User: The target is methyltransferase cognate corrinoid protein, from Bacillota.
Target sequence: MAQEKESPLLEALKKAVIDFDTENIEALCHEYLDLGLDANKAVFEGLIPGMLEVGRLYEEQVYFIPEMLMCAETLYKGLEIFQPHMTSSVQNACGKILIGVVEGDVHDIGKNLVKLMFEISGYEVTDLGRDVPVEVFLKTALKNDFDLVCMSSMMSTTMYEMKGLIQKLKEKKPDLKVMIGGSPVTKLHAIKWRADGYAPDAHKALSVVQQMLNTAKLIDEQRKQKT
Starting binder, an 83-residue minibinder and the first template: MSESSDFKNSEAFKQQQKGLKILKSIFDFFLELAREVADPEDKKEADKLEEELKKVKNIKEALAYFKKLLKFLKKVTAKARAR

Backbone model:
């Protein structure tokens, strides 16, 4: 009986964040807890996935800052109720991601949304910020064990910095995955420049990254089995 | 080793820190949204809130920080709408 109600309640929590239902969120949270269900699941499988959809609605210009504020209030109310009932909680996604905006480009709002999506899913993200020199990307990627480098450009004048950087990264670390994105960047650019992935928006970026990193996870499991 | 050394190496501590990073990224995102509509004085307050975020060490502190952040967001958006 409690388990039959878990999935509908997780969807209701998610929907309450998306719809900024500040009036009903507390009752939903208490209903969930009264059934003895796992508060960690409520947060990470209910409330937080709602923020992923809110991020998409913002990207599509369906939601604006007032709606984002109301979604934030709804999330806060839910977290306030669940936090005392949470034990240790961990997303199961694995991977180390380097992210940044290319040199000459200072637009980072799209990069910050992608970063949020990755971190919500449990990836470890190193963020170089904006206006990142090619050499900083290279040095950081070569000195550390990243599974993926993500680079973005919001201007057609800066996006061509990606071409040379992809080539250099692949020459030095052939197994390193590279994903590109940003408003002027297309799938054709990714193919021509031999990036491993392309994403038109932050939600699709998460999906592409999860697919790319399954192979790295399998390799690590094989190494553990050999010992 | 410090008195917290065994807990810091525990699987529970590592898992708690991952959840904290997710919450901090949500807060960073909301701070950047606020900056889009903030006046110069409120941008200074956003800088202070960004520095405070770096000092948040656990989920309980993150919740207290989030309450402060929401108050700031409400102020900034109300001022922007008044125009």
Everything here, structures and outcomes alike, is computed; no binding has been measured. Trial 1 is D28->H/E32->K/L63->E. In the template, D28 on helix 1 has no steady target contact, E32 on the same helix sits near the target's D108, a like charge, and L63 on helix 3 packs against the target's Y76, L79 and E80. Does this trio favour binding or disfavour it?

Model: Disfavours it, by a large predicted margin, so the template stays. The model settles on no reliable placement for the variant, so there are no new contacts to read. E63 would put a negative charge near the target's E80, which may hurt, but with three mutations made together the loss can't be assigned to any one.

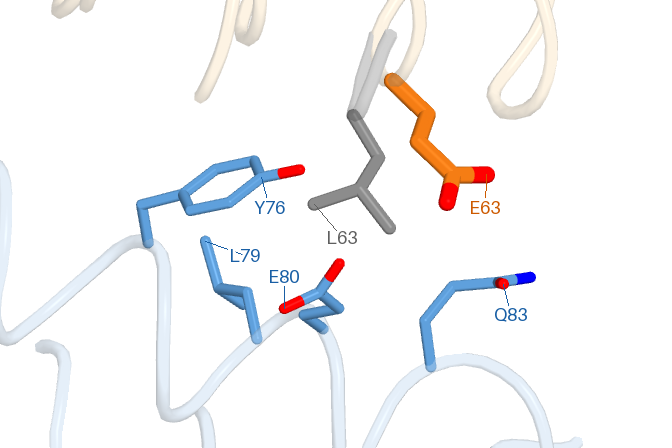
L63->E from the trio, laid onto the earlier design's pose, with the old side chain in gray, the new one in orange and the target's Y76, L79, E80 and Q83 in blue. Dashes in these pictures mark polar contacts in a single prediction; the description keeps to bonds found in a majority of the models.

User: Trial 2 is L70->Q. L70, on helix 3, lies against the target's A72, E73 and Y76. Is this binder improved by L70->Q?

Model: It appears not; predicted binding worsens greatly, and the template is kept. The model gives no dependable pose for Q70. A likely reason is polarity: glutamine is a poor replacement for an apolar side chain resting on A72 and Y76.

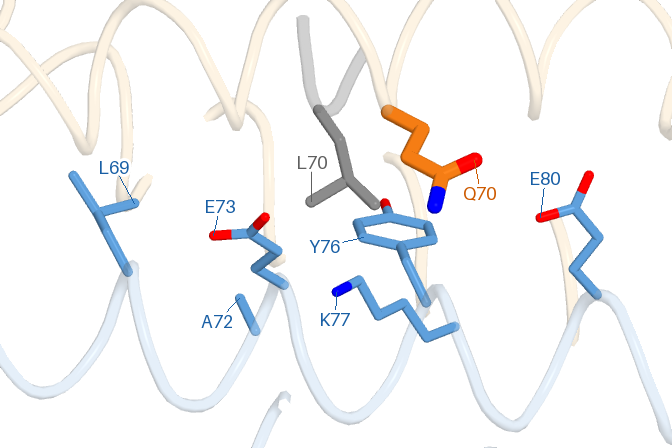
L70->Q beside the target's L69, A72, E73 and Y76.

User: Trial 3 is S25->N. S25, on helix 1, hydrogen-bonds to the target's E119. What's the likely effect of S25->N?

Model: Likely a loss in binding, plain rather than drastic. The template doesn't change. Asparagine is polar too and could in principle hydrogen-bond, but the variant has no trustworthy pose to show whether it does. The contacts leave this loss unexplained.

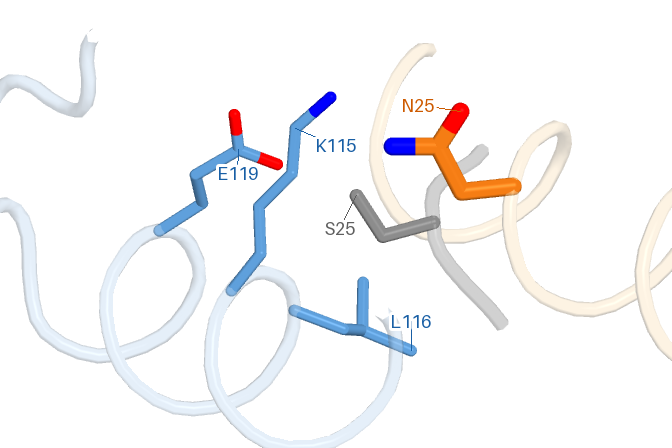
S25->N beside the target's K115, L116 and E119.

User: Trial 4 is F29->W. F29, on helix 1, packs on the target's M68 and L113. How does F29->W change affinity for the target?

Model: Probably leaves it unchanged, so the mutation isn't carried forward. W29 keeps M68, gives up L113, and picks up the target's M51 and G55. Elsewhere, the binder's L63 also reaches the target's Q83. One large aromatic side chain replaces another, which may be why the prediction hardly moves.

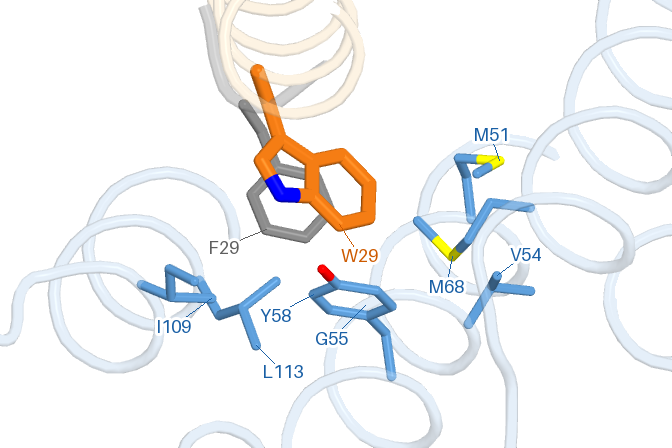
F29->W among the target's M51, G55, M68 and L113.

User: Trial 5 is K74->D. K74, on helix 3, packs on the target's L69 and E73 and forms a salt bridge with E73. How does K74->D alter the way the binder recognises the target?

Model: Recognition is predicted to worsen, and the template stands. No clear pose emerges for D74. Charge offers a simple explanation: the mutation removes the salt bridge and would set a negative side chain near the negative E73.

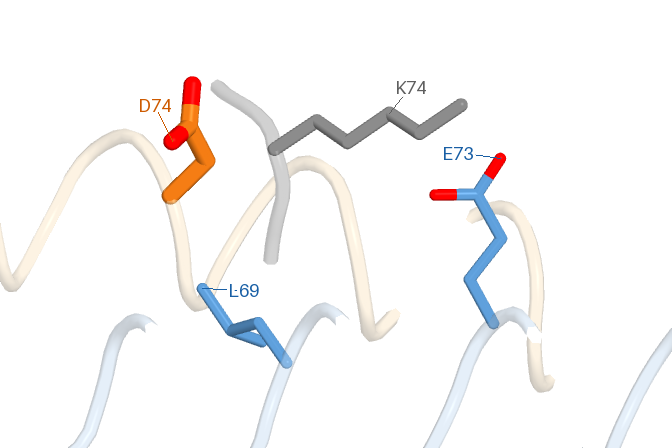
K74->D beside the target's L69 and E73.

User: Trial 6 is L63->E by itself. The template's L63 still covers the target's Y76, L79 and E80. Does L63->E favour binding or disfavour it?

Model: Disfavours it, again with a large predicted loss, and the template remains. The single mutation is enough to cost the design its dependable pose, so L63->E could account for much of trial 1's loss, though the other two mutations there remain untested alone. Glutamate gives up an apolar side chain and adds a charge like that of E80, a probable double penalty.

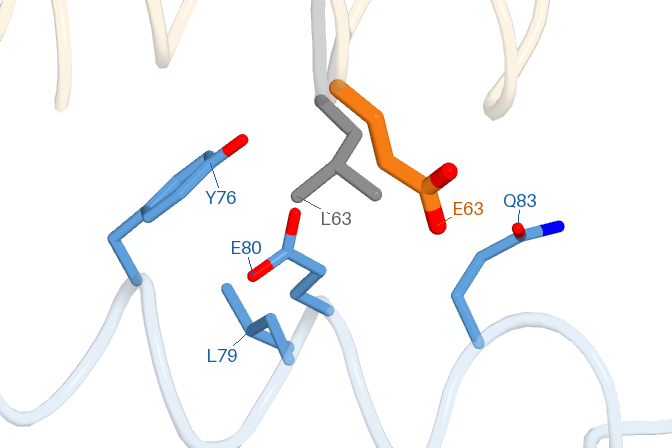
L63->E alone, laid onto the earlier design's pose, near the target's Y76, L79, E80 and Q83.

User: Trial 7 is F29->V/E32->L/L63->P. F29 packs on the target's M68 and L113, E32 lies near D108, and L63 packs on Y76, L79 and E80. Is this binder improved by the three together?

Model: It appears not; predicted binding falls far below the template, which is retained. None of the three new side chains can be placed with confidence. Proline tends to disrupt helices, and valine is much smaller than phenylalanine, so either could contribute, but this trial doesn't separate them.

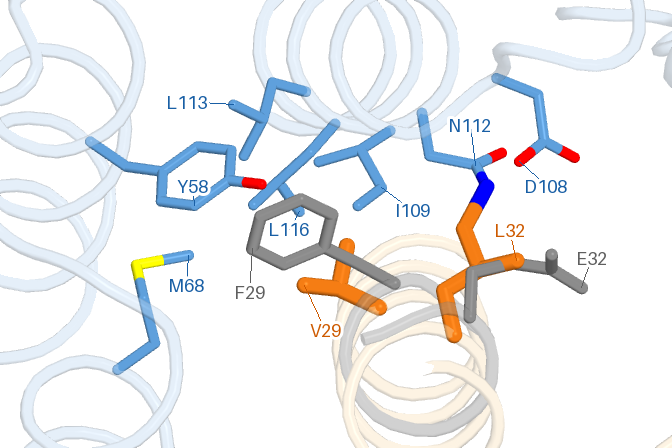
F29->V and E32->L from the trio, near the target's M68, D108, I109, N112 and L113.

User: Trial 8 is E32->P. E32, on helix 1, has the like-charged D108 of the target nearby. What's the likely effect of E32->P?

Model: Likely a loss in binding, and the template is unchanged. Although the mutation removes a negative charge close to D108, the model finds no convincing pose for it. Proline's poor fit within a helix is the likeliest reason.

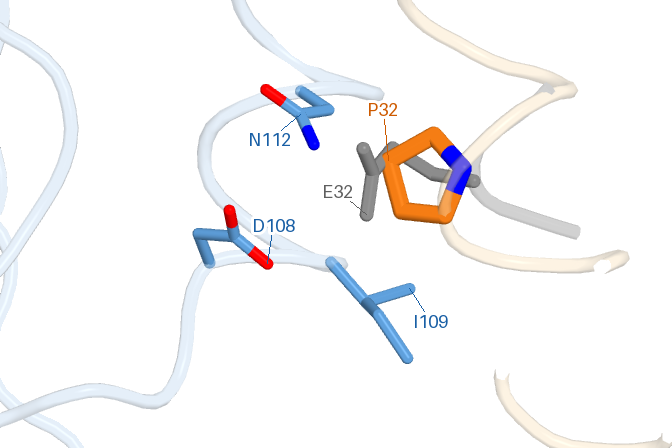
E32->P near the target's D108, I109 and N112.

User: Trial 9 is S25->K. S25 hydrogen-bonds to the target's E119, and lysine would bring a positive charge to that spot. How does S25->K change affinity for the target?

Model: Probably lowers it, to a plain degree, so S25 stays in the template. Opposite charges might be expected to help here, yet the variant has no well-defined pose and no salt bridge can be claimed. The contacts don't reveal why it fails.

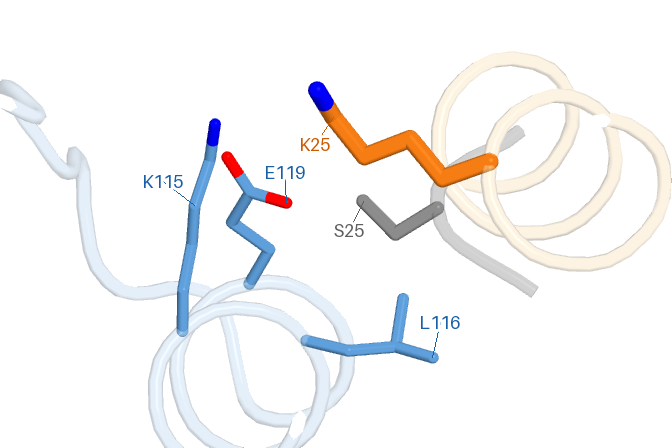
S25->K beside the target's K115, L116 and E119.

User: Trial 10 is F30->R. F30, on helix 1, packs on the target's M51 and A72. How does F30->R alter the way the binder recognises the target?

Model: Recognition worsens sharply in the prediction, and the template is kept. R30 has no reliable modelled position. A charged side chain is probably costly where a phenylalanine was resting on apolar M51 and A72.

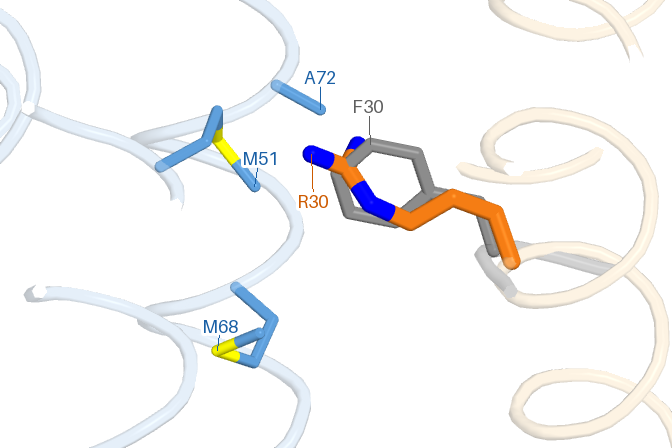
F30->R, laid onto the earlier design's pose, near the target's M51, M68 and A72.

User: Trial 11 is E32->L, the mutation seen in trial 7, now alone. E32 makes no favourable contact in the template; it only sits close to the target's D108. Does E32->L favour binding or disfavour it?

Model: Favours it, according to the prediction, and the template now carries L32. The new leucine packs on the target's I109 and N112. Nearby, the binder's F29 gains N112 but loses M68, while E36 gains I109 and loses its hydrogen bond to Y58. The apolar contact with I109 is a reasonable explanation for the gain.

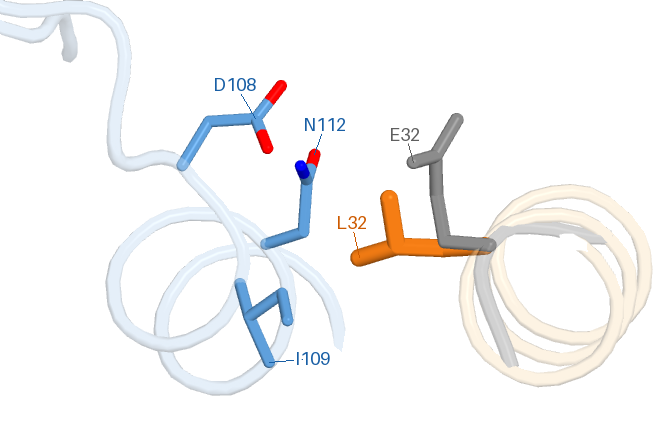
E32->L near the target's D108, I109 and N112.

User: Trial 12 is L73->F. L73, on helix 3, packs on the target's L69. Is this binder improved by L73->F?

Model: It appears so, with a large predicted gain, and F73 joins L32 in the template. F73 packs on the target's I65 and M68 as well as L69. On helix 1, the binder's K21 gains E119, I22 gains I48 and F29 regains M68, while I26 loses I120 and F29 loses N112. The larger aromatic side chain probably helps by covering more of this apolar patch.

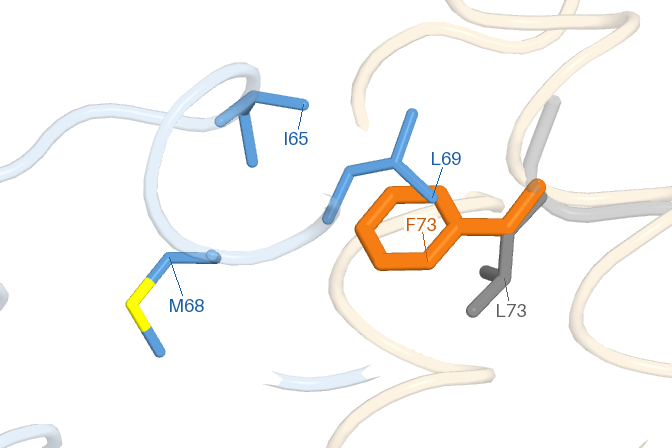
L73->F against the target's I65, M68 and L69.

User: Trial 13 is F66->I. F66, on helix 3, packs on the target's A72, L75, Y76 and L79. What's the likely effect of F66->I?

Model: Likely a large loss in binding, so the template keeps F66. I66 holds on to Y76 alone among those four. The binder's K18 gains V90 and its I59 gains Q83, but F29 loses M68. Isoleucine is apolar too, so the smaller side chain's reduced coverage is the likelier problem.

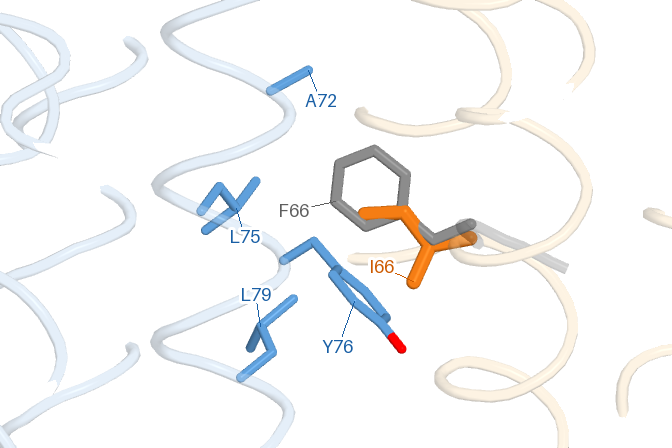
F66->I near the target's A72, L75, Y76 and L79.

User: Trial 14 is L33->I. L33, on helix 1, packs on the target's Y58, I65 and M68. How does L33->I change affinity for the target?

Model: Probably lowers it, and by a lot; the template stays as it is. I33 keeps Y58 and I65 but drops M68. The binder's T77 gains I65, while K21 loses both its packing on E119 and its hydrogen bond to the backbone of V125, and L32 loses N112. Leucine and isoleucine match in size and polarity, so side-chain shape may matter here, though the contacts don't fully explain so large a loss.

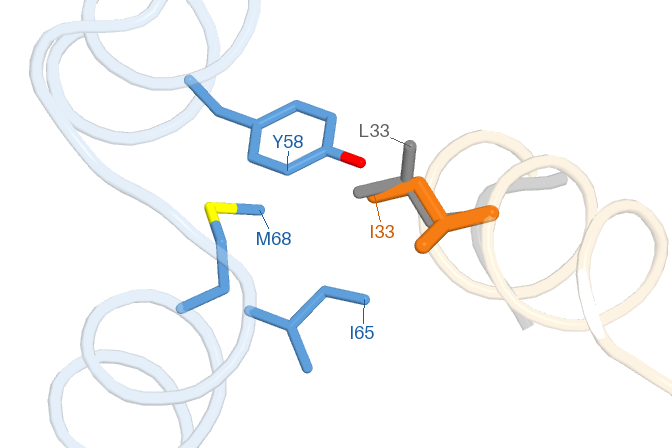
L33->I, with the old binder laid onto the new pose, near the target's Y58, I65 and M68.

User: Trial 15 is E36->P. E36, on helix 1, packs on the target's I109 in the template. How does E36->P alter the way the binder recognises the target?

Model: Recognition is predicted to worsen greatly, and E36 is retained. The variant yields no pose worth interpreting. As with E32->P, a proline within helix 1 probably disturbs the helix itself.

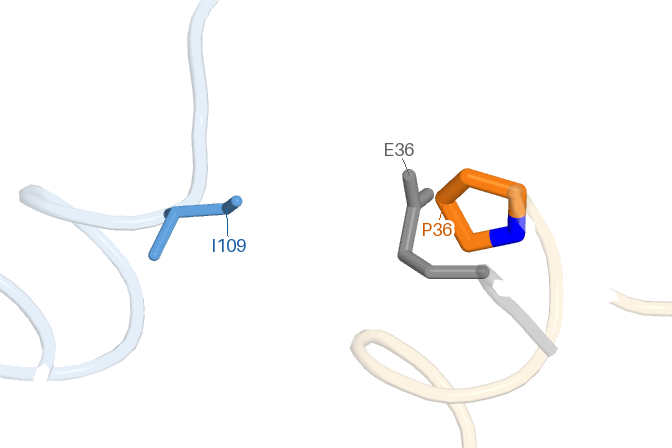
E36->P near the target's I109.

User: Trial 16 is S25->D/L32->E/T77->V. S25 hydrogen-bonds to the target's E119, L32 packs on N112, and T77, on helix 3, packs on L69. Does this combination favour binding or disfavour it?

Model: Favours it, by prediction, and all three mutations enter the template. E32 now hydrogen-bonds to the target's N112, and V77 still packs on L69. D25 lies close to E119, a like charge that would not be expected to help, and K21 no longer packs on E119. The gain belongs to the set: nothing here shows which mutation supplies it, or whether one of them holds it back.

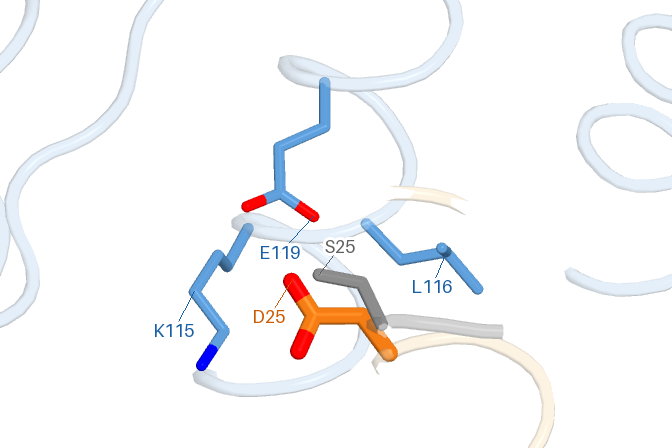
S25->D from the trio, beside the target's K115, L116 and E119.

User: Trial 17 is D25->H. D25 sits near the target's E119 with the same charge. Is this binder improved by D25->H?

Model: It appears not; predicted binding drops sharply, and D25 stays in the template. H25 makes only a marginal contact with the target's L116. The binder's Q15 also loses Q91, and K21 loses its salt bridge with E119. That lost salt bridge may be part of the cost, even though the like-charged pair at position 25 is gone.

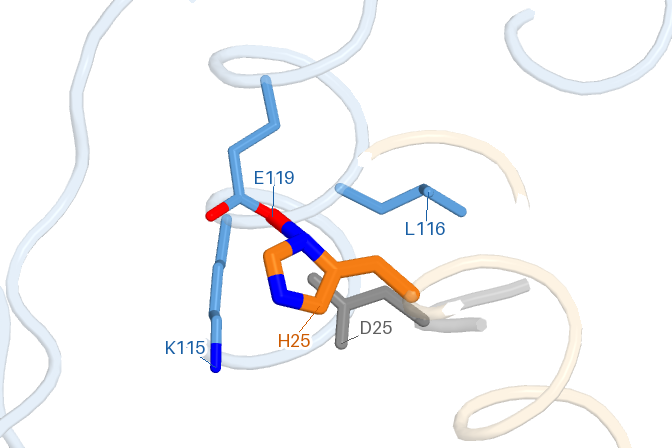
D25->H beside the target's K115, L116 and E119.

User: Trial 18 is A12->L/I26->Y/K67->Q. On helix 1, A12 has no steady target contact and I26 packs on the target's I48 and L116; on helix 3, K67 packs on Y76. What's the likely effect of the three together?

Model: Likely a large loss in binding, so the template is left alone. The whole pose shifts. L12 reaches the target's N40 and S88, Y26 moves to M51 and A72, and Q67 still packs on Y76. The binder's Q15 and Q16 gain F44, and Q16 also hydrogen-bonds to N40. In exchange, Q15 loses Q91, K21 its salt bridge with E119, and I22 its packing on E119. The new contacts evidently don't compensate, but the three mutations can't be judged separately.

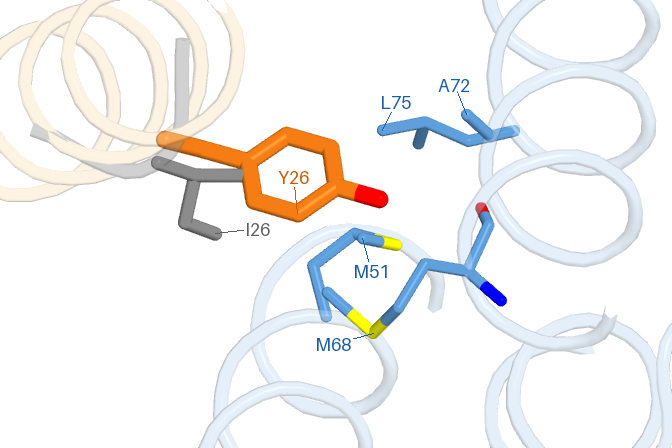
I26->Y from the trio, with the old binder laid onto the new pose, near the target's M51, M68, A72 and L75.

User: Which design is best overall, and what does this target want from a binder?

Model: The best is the template from trial 16, predicted to bind far better than the start. It differs from the starting binder by S25->D, L73->F and T77->V; position 32 is glutamate again.
Best design: MSESSDFKNSEAFKQQQKGLKILKDIFDFFLELAREVADPEDKKEADKLEEELKKVKNIKEALAYFKKLLKFFKKVVAKARAR

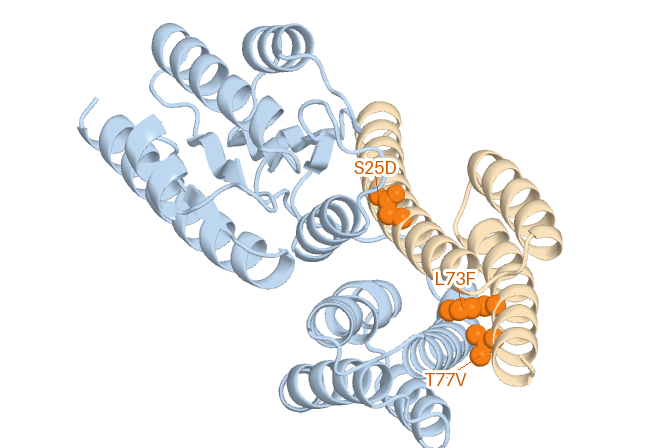
The whole complex, with the target in pale blue, the binder in pale orange and the side chains that differ from the start as orange spheres.

The predictions favour two binder helices presenting a broad apolar face to the target. On helix 3, L63 and L70 need to stay apolar: L63 covers the target's Y76 and L79, L70 covers A72 and Y76, and a polar or acidic replacement is predicted to cost a great deal. F66 and F73 call for large aromatic side chains, F66 across A72, L75, Y76 and L79, and F73 against I65 and L69. On helix 1, F30 suits M51 and A72, where arginine is strongly disfavoured, and L33 is preferred to isoleucine beside Y58, I65 and M68. Position 29 accepts phenylalanine or tryptophan about equally; valine there appeared only in a losing combination.

Around that face, charge and polarity matter more. K74 is favoured opposite the target's E73, where aspartate is predicted to weaken binding. K21 pairs with E119 in the best design. Position 25 is harder to read: asparagine and lysine do worse than serine, and histidine much worse than aspartate, but aspartate itself was introduced only as part of a set. Position 32 can work as leucine near I109 or as glutamate bonded to N112, though glutamate's return was never tested alone.

What the predictions advise against is charge or polarity on the apolar face, smaller side chains in place of F66, acids near E73 or E80, and proline at positions 32 and 36 of helix 1. They also caution against counting contacts: trial 18 gains several and still loses badly.